# Nanobody mutations at the surface of ribosomal protein mL53

The target is mL53, a protein of the large mitochondrial ribosomal subunit, from a budding yeast of the order Saccharomycetales.

Target sequence: MITKYFAKVSVSFNPLVAAAKPARVFLSNIPPKSRNASIALTQKILAPSSTEPSVISVTFKDGNVISLDPTQNSTVEVAEAFDRYSRVLKLKDDISEE

Starting nanobody sequence: EVQLVESGGGTVQPGGSLRLSCEVSGTTSPNDLYGWDRQAPGKQRELVATIITPNIMAYADSVKGRFAISRDKDKNTVYLEMNNLKPEDTAVYYCDVVQLADDGDYDRASWGQGTQVTVSS

Modelled complex:
Amino acid sequence: MITKYFAKVSVSFNPLVAAAKPARVFLSNIPPKSRNASIALTQKILAPSSTEPSVISVTFKDGNVISLDPTQNSTVEVAEAFDRYSRVLKLKDDISEE
Amino acid sequence: EVQLVESGGGTVQPGGSLRLSCEVSGTTSPNDLYGWDRQAPGKQRELVATIITPNIMAYADSVKGRFAISRDKDKNTVYLEMNNLKPEDTAVYYCDVVQLADDGDYDRASWGQGTQVTVSS
């Protein structure tokens, strides 16, 4: 998973349920050295009684925010969605040097 | 090769609405990423909206809740619905496509000619 263009990551989920696997895998892919340095990470643990939806929200370095429901997406789909946008930003950075 | 032709720009009052269209022609792939950029005079180009997957779209923070991107695959057309327009939305709007290579080494981008949007009172 490409994390170079992440500025802020916010994850709200219940980590103890099976449906939270995509959120747990997503968090495990954020480099520990990037936490509290290049990536502001916030986690909110949802109680079993909570009615709040699970969400992964990434603020990219261009200020754009992509959010998705990790219980509605596979582990691969979560990583791919954020990687597609990182590739867009990488390509536009490369072009802007011209 | 992909060609993009924007239309639907114009002058509107603050609070008004416009729908931009982008006709797509040439060689395309199901994995192509379509989007809209804008550039105001004297400012850097900024991303406005992009389609990441059929269910996931990215928007600039300044346009969230006001703009919506969509694609009609049957018509090969990408749309940007702009609502509650503000003077700061005044810019040339460019349709773009990012063509992703399977190995990621040869990604390409293409743009249209741009369409002017002016929001003035």

The site combines a helical face, from Ala81 to Ile95, with the neighboring loop and strand residues Asp62 to Leu68. The helix presents basic side chains (Arg84, Arg87, Lys92) among hydrophobic ones (Tyr85, Val88, Leu91, Ile95). The binder is a 121-residue nanobody, numbered sequentially rather than by an antibody scheme, and all mutations are in this chain.

All structures and outcomes come from computer prediction, not from measurement. Each trial is made from, and compared with, the current lead, which is initially the starting design.

## The CDR loops against the helix and strand

Trial 1 puts serine in place of Ala58 and methionine in place of Leu100, and the pair is disfavored by the calculation. In the current lead, Ala58 of CDR2 rests against target Ile66 and Tyr85, while Leu100 of CDR3 lies against target Arg87. A hydroxyl may suit that hydrophobic patch poorly, but the variant has no reliable pose to test the idea.

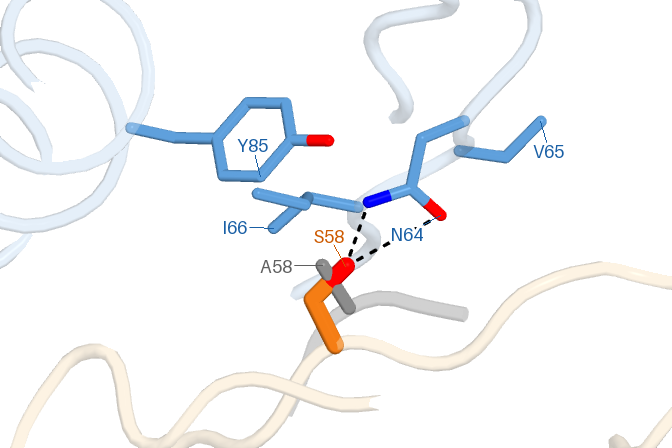
Serine in place of Ala58 near Ile66 and Tyr85, with the old side chain gray, the new one orange and target residues blue. Only one of the repeated predictions is pictured each time, with dashes for its possible hydrogen bonds; the text counts only contacts that most of the models share.

With glutamate in place of Leu33 and phenylalanine in place of Ala58, trial 2 comes out behind in the prediction. Leu33 of CDR1 leans on target Arg84, so an acid there seems chemically reasonable, whereas a ring at 58 could crowd target Ile66 and Tyr85. The docking is uncertain, and neither mutation can be singled out.

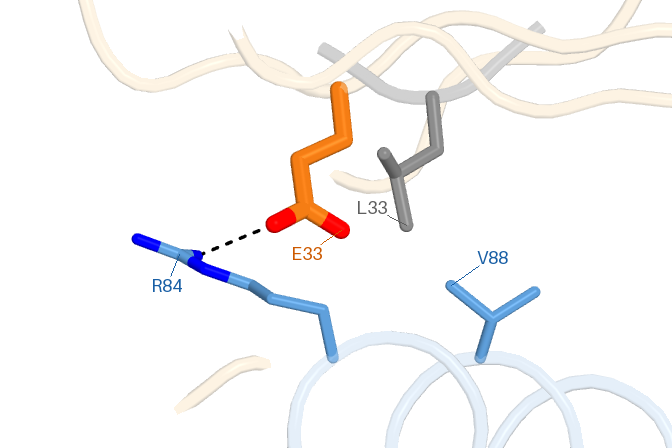
Glutamate in place of Leu33, with target Arg84 and Val88.

Trial 3 has aspartate in place of Asn31 and tyrosine in place of Leu100. Predicted affinity is lower. Asn31 only grazes target Arg84, and tyrosine brings a bulkier group to the contact with target Arg87. Acids and aromatic rings can both pair with arginine, but no dependable arrangement emerges here.

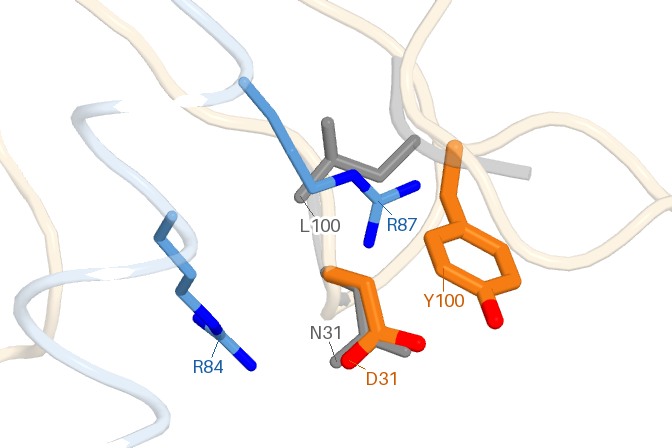
Tyrosine in place of Leu100 and aspartate in place of Asn31, overlaid on the earlier pose with target Arg84 and Arg87.

The calculation disfavors trial 4, methionine in place of Ile52 with histidine in place of Tyr59. Ile52 sits among target Ile66, Ala81, Arg84 and Tyr85, and its backbone hydrogen-bonds to Arg84. Tyr59 just reaches target Asn64 and Val65. The longer methionine may fit less well, although the new contacts cannot be established.

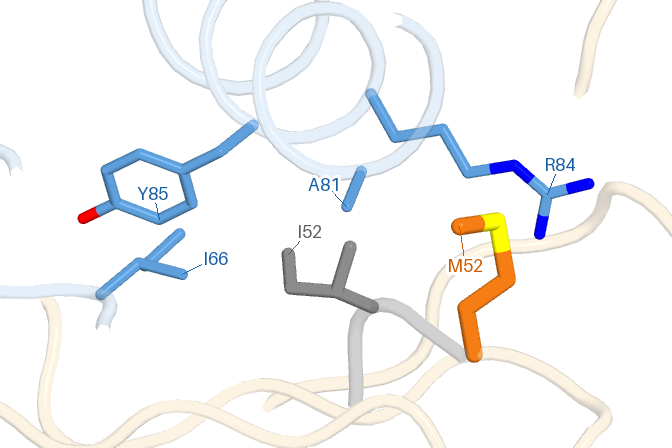
Methionine in place of Ile52, overlaid on the earlier pose with target Ile66, Ala81, Arg84 and Tyr85.

Trial 5, phenylalanine in place of Leu33 and glutamate in place of Arg108, comes out behind in the prediction. It enlarges the side chain against target Arg84 and reverses a charge that only brushes target Leu91. The nanobody cannot be placed with confidence, so the cause is unresolved and the starting design remains the current lead.

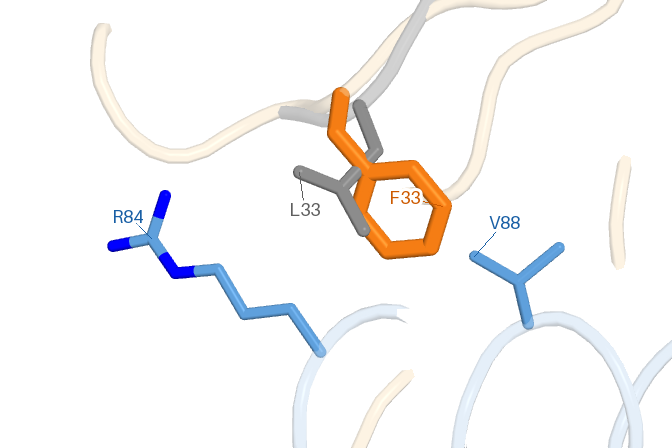
Phenylalanine in place of Leu33, overlaid on the earlier pose with target Arg84 and Val88.

In trial 6, with serine in place of Thr53, predicted affinity is much higher. Neither side chain makes lasting contact with the target, but hydrogen bonds appear elsewhere. The backbone of binder Asn31 bonds to target Arg84, that of Leu47 to target Asn64, and that of Tyr59 to the backbone of target Val65. Removing a methyl group may let CDR2 settle differently against the strand. This variant becomes the current lead.

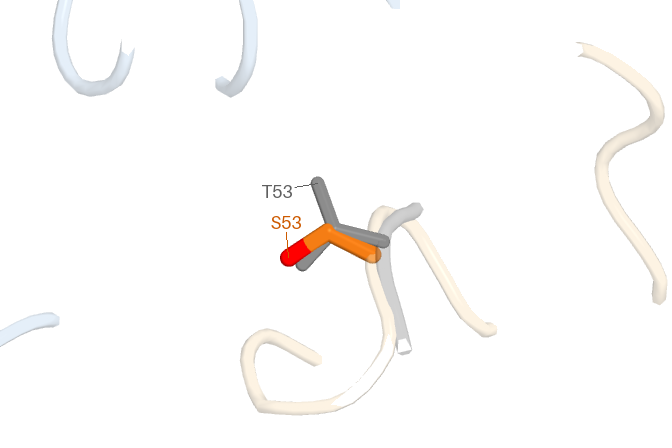
Serine in place of Thr53, with no target residue close enough to be drawn.

Trial 7 combines phenylalanine in place of Leu100, phenylalanine in place of Arg108 and valine in place of Ala109, and it falls far behind in the prediction. Leu100 now lies against target Arg84 and Arg87, Arg108 skims target Leu91, and Ala109 rests on it. The added hydrophobic bulk yields no trustworthy pose, and the individual effects are unknown.

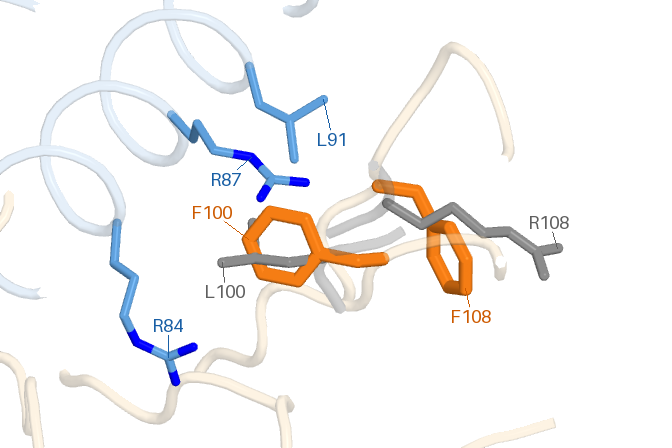
Phenylalanine in place of both Leu100 and Arg108, overlaid on the earlier pose with target Arg84, Arg87 and Leu91.

Aspartate in place of Ile52 and glycine in place of Ala58, in trial 8, are favored by the calculation. Asp52 gives up isoleucine's packing on target Ile66, Ala81 and Tyr85 and forms a salt bridge with Arg84. Gly58 only lightly contacts the strand.

Target Asn64 gains hydrogen bonds from binder Thr50 and the backbone of Tyr59. Binder Leu47 trades its hydrogen bond to Asn64 for packing and leaves target Lys92, while binder Ile56 leaves target Leu68. Charge pairing and a closer approach to the strand plausibly outweigh the lost packing, but the two mutations are not separated. Both are carried forward.

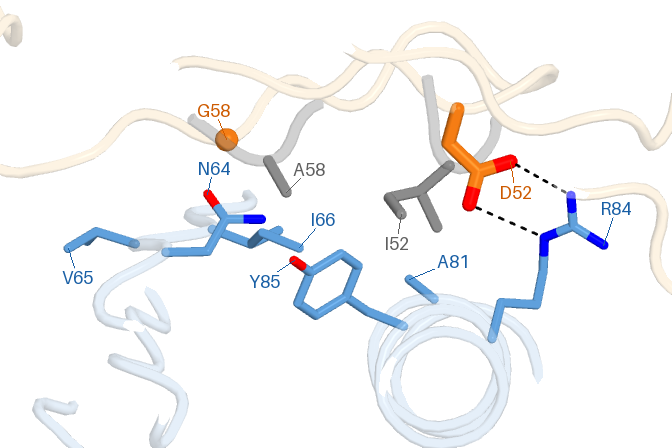
Aspartate in place of Ile52 and glycine in place of Ala58, with target Asn64, Val65, Ile66, Ala81, Arg84 and Tyr85.

## Around the target arginines

Trial 9 puts arginine in place of Pro54, and predicted affinity is much lower. The proline has no persistent target contact, and the variant docks ambiguously. In this design, the proline may help hold the shape of CDR2 near Asp52.

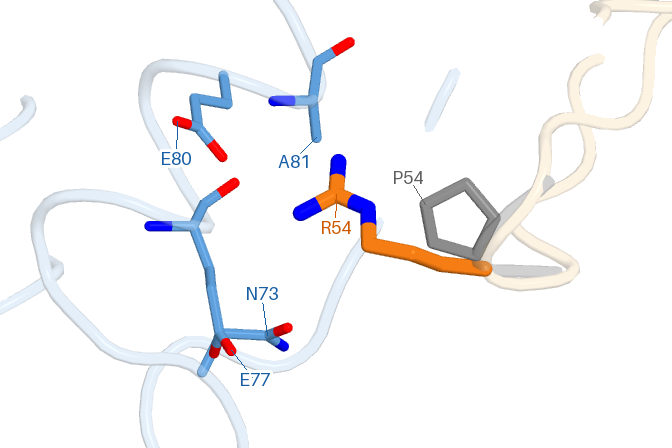
Arginine in place of Pro54, overlaid on the earlier pose with target Asn73, Glu77, Glu80 and Ala81.

The calculation strongly disfavors trial 10, glutamine in place of Leu100. Leucine covers parts of target Arg84 and Arg87, whose long side chains offer nonpolar surface as well as charge. With the rest of CDR3 unchanged, a polar amide may not replace that packing, though no clear pose is available.

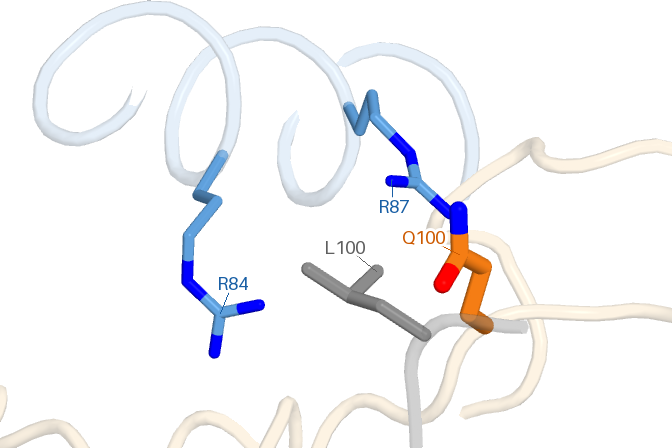
Glutamine in place of Leu100, overlaid on the earlier pose with target Arg84 and Arg87.

Trial 11, glutamate in place of Asp107, comes out far behind in the prediction. Asp107 forms a salt bridge with target Arg87 and lies against target Leu91. Glutamate keeps the charge, yet the placement becomes unreliable, which suggests that the reach of the acid matters.

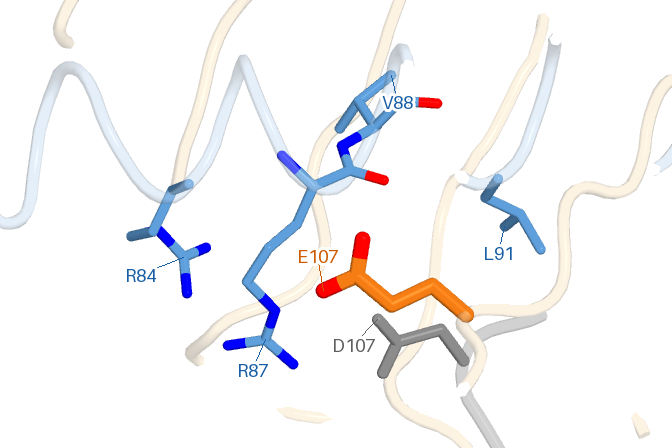
Glutamate in place of Asp107, overlaid on the earlier pose with target Arg84, Arg87, Val88 and Leu91.

For trial 12, with phenylalanine in place of Asp32 and threonine in place of Asp52, predicted affinity is lower. Position 32 stays marginal to target Arg84. Thr52 contacts target Tyr85 and bonds to Arg84 through its backbone, but the salt bridge is gone, and binder Leu33 loses contact with target Val88. Removing two acids near the arginine is a likely cost.

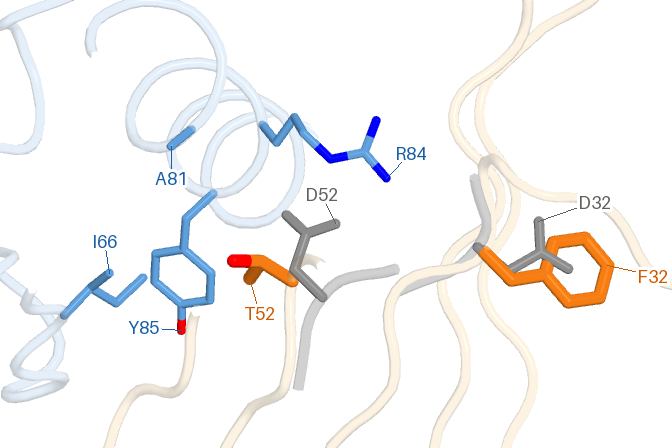
Threonine in place of Asp52 and phenylalanine in place of Asp32, with target Ile66, Ala81, Arg84 and Tyr85.

## CDR1, CDR3 and the strand edge

Isoleucine in place of Thr28, in trial 13, is strongly disfavored by the calculation. This CDR1 position has no stable contact with the target before or after, so the contacts do not explain the result.

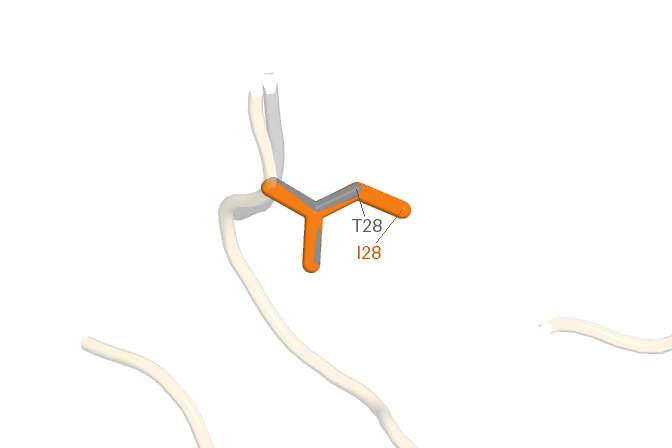
Isoleucine in place of Thr28, with the old binder overlaid on the new pose and no target residue close enough to be drawn.

Trial 14 has glutamine in place of Leu100, proline in place of Gly104 and isoleucine in place of Ala109. It comes out ahead in the prediction. Gln100 hydrogen-bonds to the backbone of target Arg84 and keeps the contact with Arg87. Pro104 rests on target Arg87 and Ile109 on target Leu91, where the smaller residues made only glancing contact. Binder Leu33 loses its packing on target Val88.

The same glutamine was strongly disfavored alone in trial 10, so its effect appears to depend on its surroundings. A stiffer, better-packed CDR3 may position the amide for its bond. All three mutations enter the current lead.

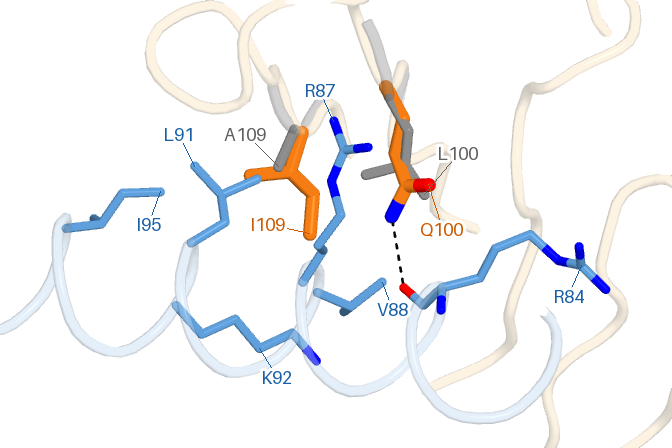
Glutamine in place of Leu100 and isoleucine in place of Ala109, with target Arg84, Arg87, Val88 and Leu91.

With arginine in place of Gly58, trial 15 has a much lower predicted affinity. Glycine sits just at the surface of target Asn64, Val65 and Ile66, and the variant has no well-defined pose. Limited room beside the strand would fit this result and the earlier variants with serine or phenylalanine here.

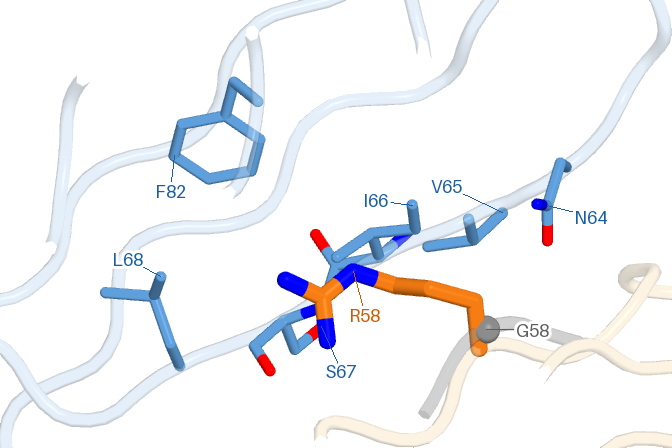
Arginine in place of Gly58, overlaid on the earlier pose with target Asn64 to Leu68 and Phe82.

## The rim of the interface

Trial 16 puts serine in place of Pro30 and arginine in place of Tyr106, and predicted affinity is essentially unchanged. Neither position engages the target consistently, before or after. The current lead stays.

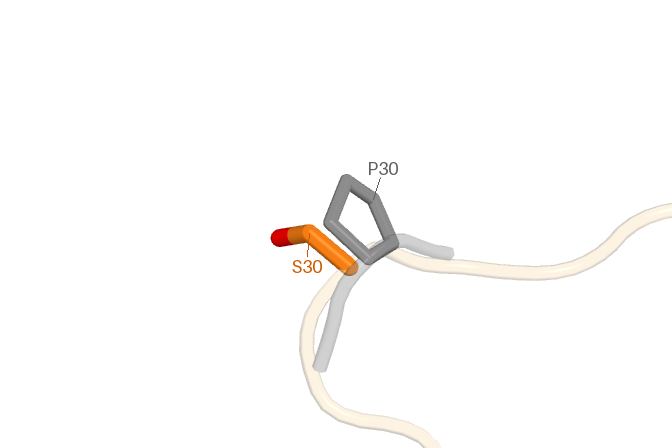
Serine in place of Pro30, with no target residue close enough to be drawn.

Trial 17, isoleucine in place of Thr28 with tyrosine in place of Asp105, comes out level in the prediction. Both positions remain without regular target contact. The large penalty of trial 13 does not recur, and the contacts do not show why.

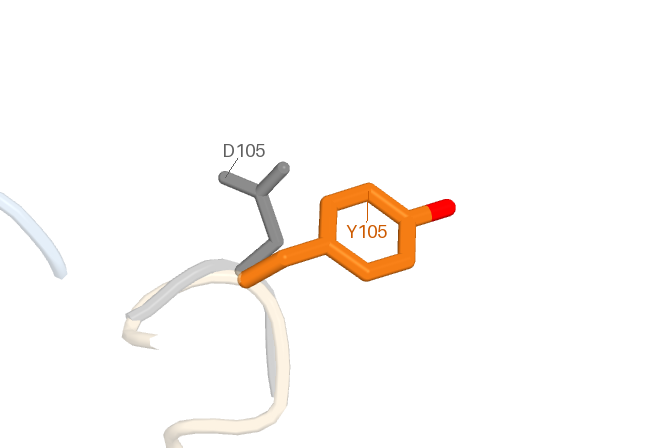
Tyrosine in place of Asp105, with no target residue close enough to be drawn.

Trial 18 brings together serine in place of Pro30, arginine in place of Pro54 and tyrosine in place of Asp105. The calculation neither favors nor disfavors it. Pro54 now lies against target Arg84; arginine keeps that contact and adds a salt bridge to target Glu77, while positions 30 and 105 stay clear of the target. An exposed salt bridge may offer little net gain. Unlike in trial 9, Arg54 is tolerated in this setting, but it is not carried forward.

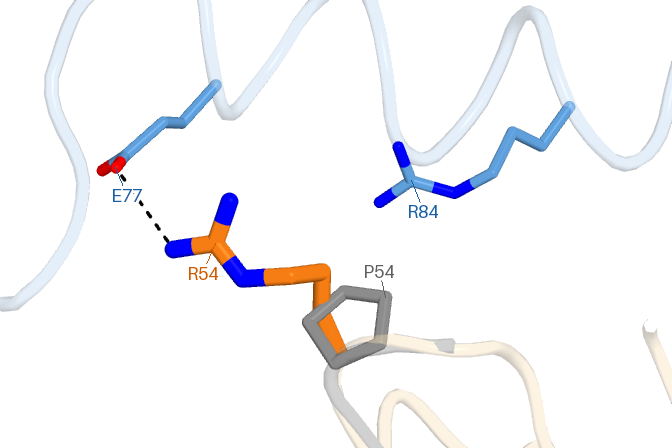
Arginine in place of Pro54, with target Glu77 and Arg84.

In trial 19, serine in place of Pro30 alone leaves predicted affinity about the same. This is consistent with a position that has no sustained target contact, and the proline stays.

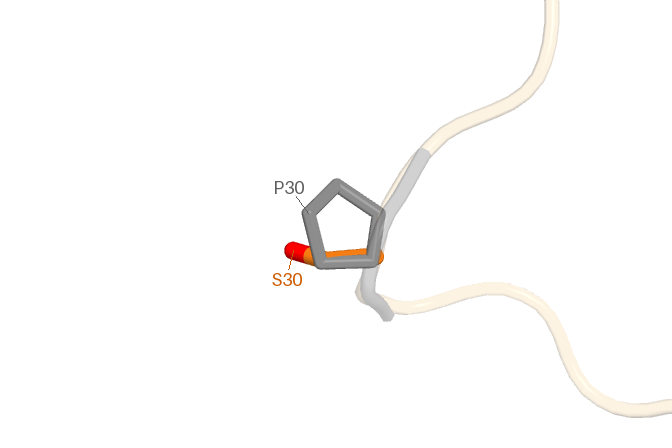
Serine in place of Pro30, with no target residue near enough to appear.

## The complete interface

The best design is that of trial 14, which carries Asp52, Ser53, Gly58, Gln100, Pro104 and Ile109. Its predicted affinity is much higher than that of the starting design, and its modelled interface is of moderate confidence.

Final nanobody sequence: EVQLVESGGGTVQPGGSLRLSCEVSGTTSPNDLYGWDRQAPGKQRELVATIDSPNIMGYADSVKGRFAISRDKDKNTVYLEMNNLKPEDTAVYYCDVVQQADDPDYDRISWGQGTQVTVSS

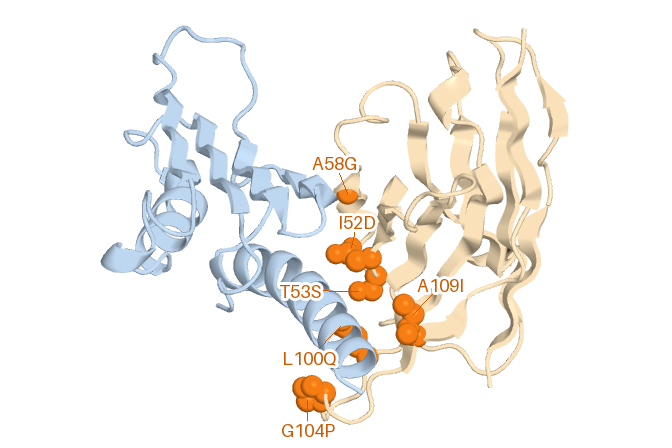
The final complex, with the target pale blue, the binder pale orange and side chains that differ from the start as orange spheres.

On the target helix, the predictions favor a short acid for each of two arginines: binder Asp52 for Arg84 and Asp107 for Arg87. Packing surrounds these salt bridges, with binder Leu33 and Pro54 on Arg84 and Pro104 on Arg87. Binder Gln100, favored only together with Pro104 and Ile109, bonds to the helix backbone, and the backbone of Ala101 bonds to Arg87. Farther along, hydrophobic Val98 and Ile109 cover target Val88 and Leu91.

At the strand, the predictions favor hydrogen bonds from binder Thr50 and the Tyr59 backbone to target Asn64, and from that backbone to target Val65. Small residues accompany these bonds: glycine at binder position 58 and serine at 53, which apparently acts indirectly.

The calculations argue against a bulky side chain at 58, a longer acid at 107, removal of the acids near target Arg84, and replacement of Leu100 on its own. Mutations at binder positions 30, 105 and 106 bring no predicted gain, while those at 28 and 54 are neutral or strongly disfavored, depending on the rest of the sequence.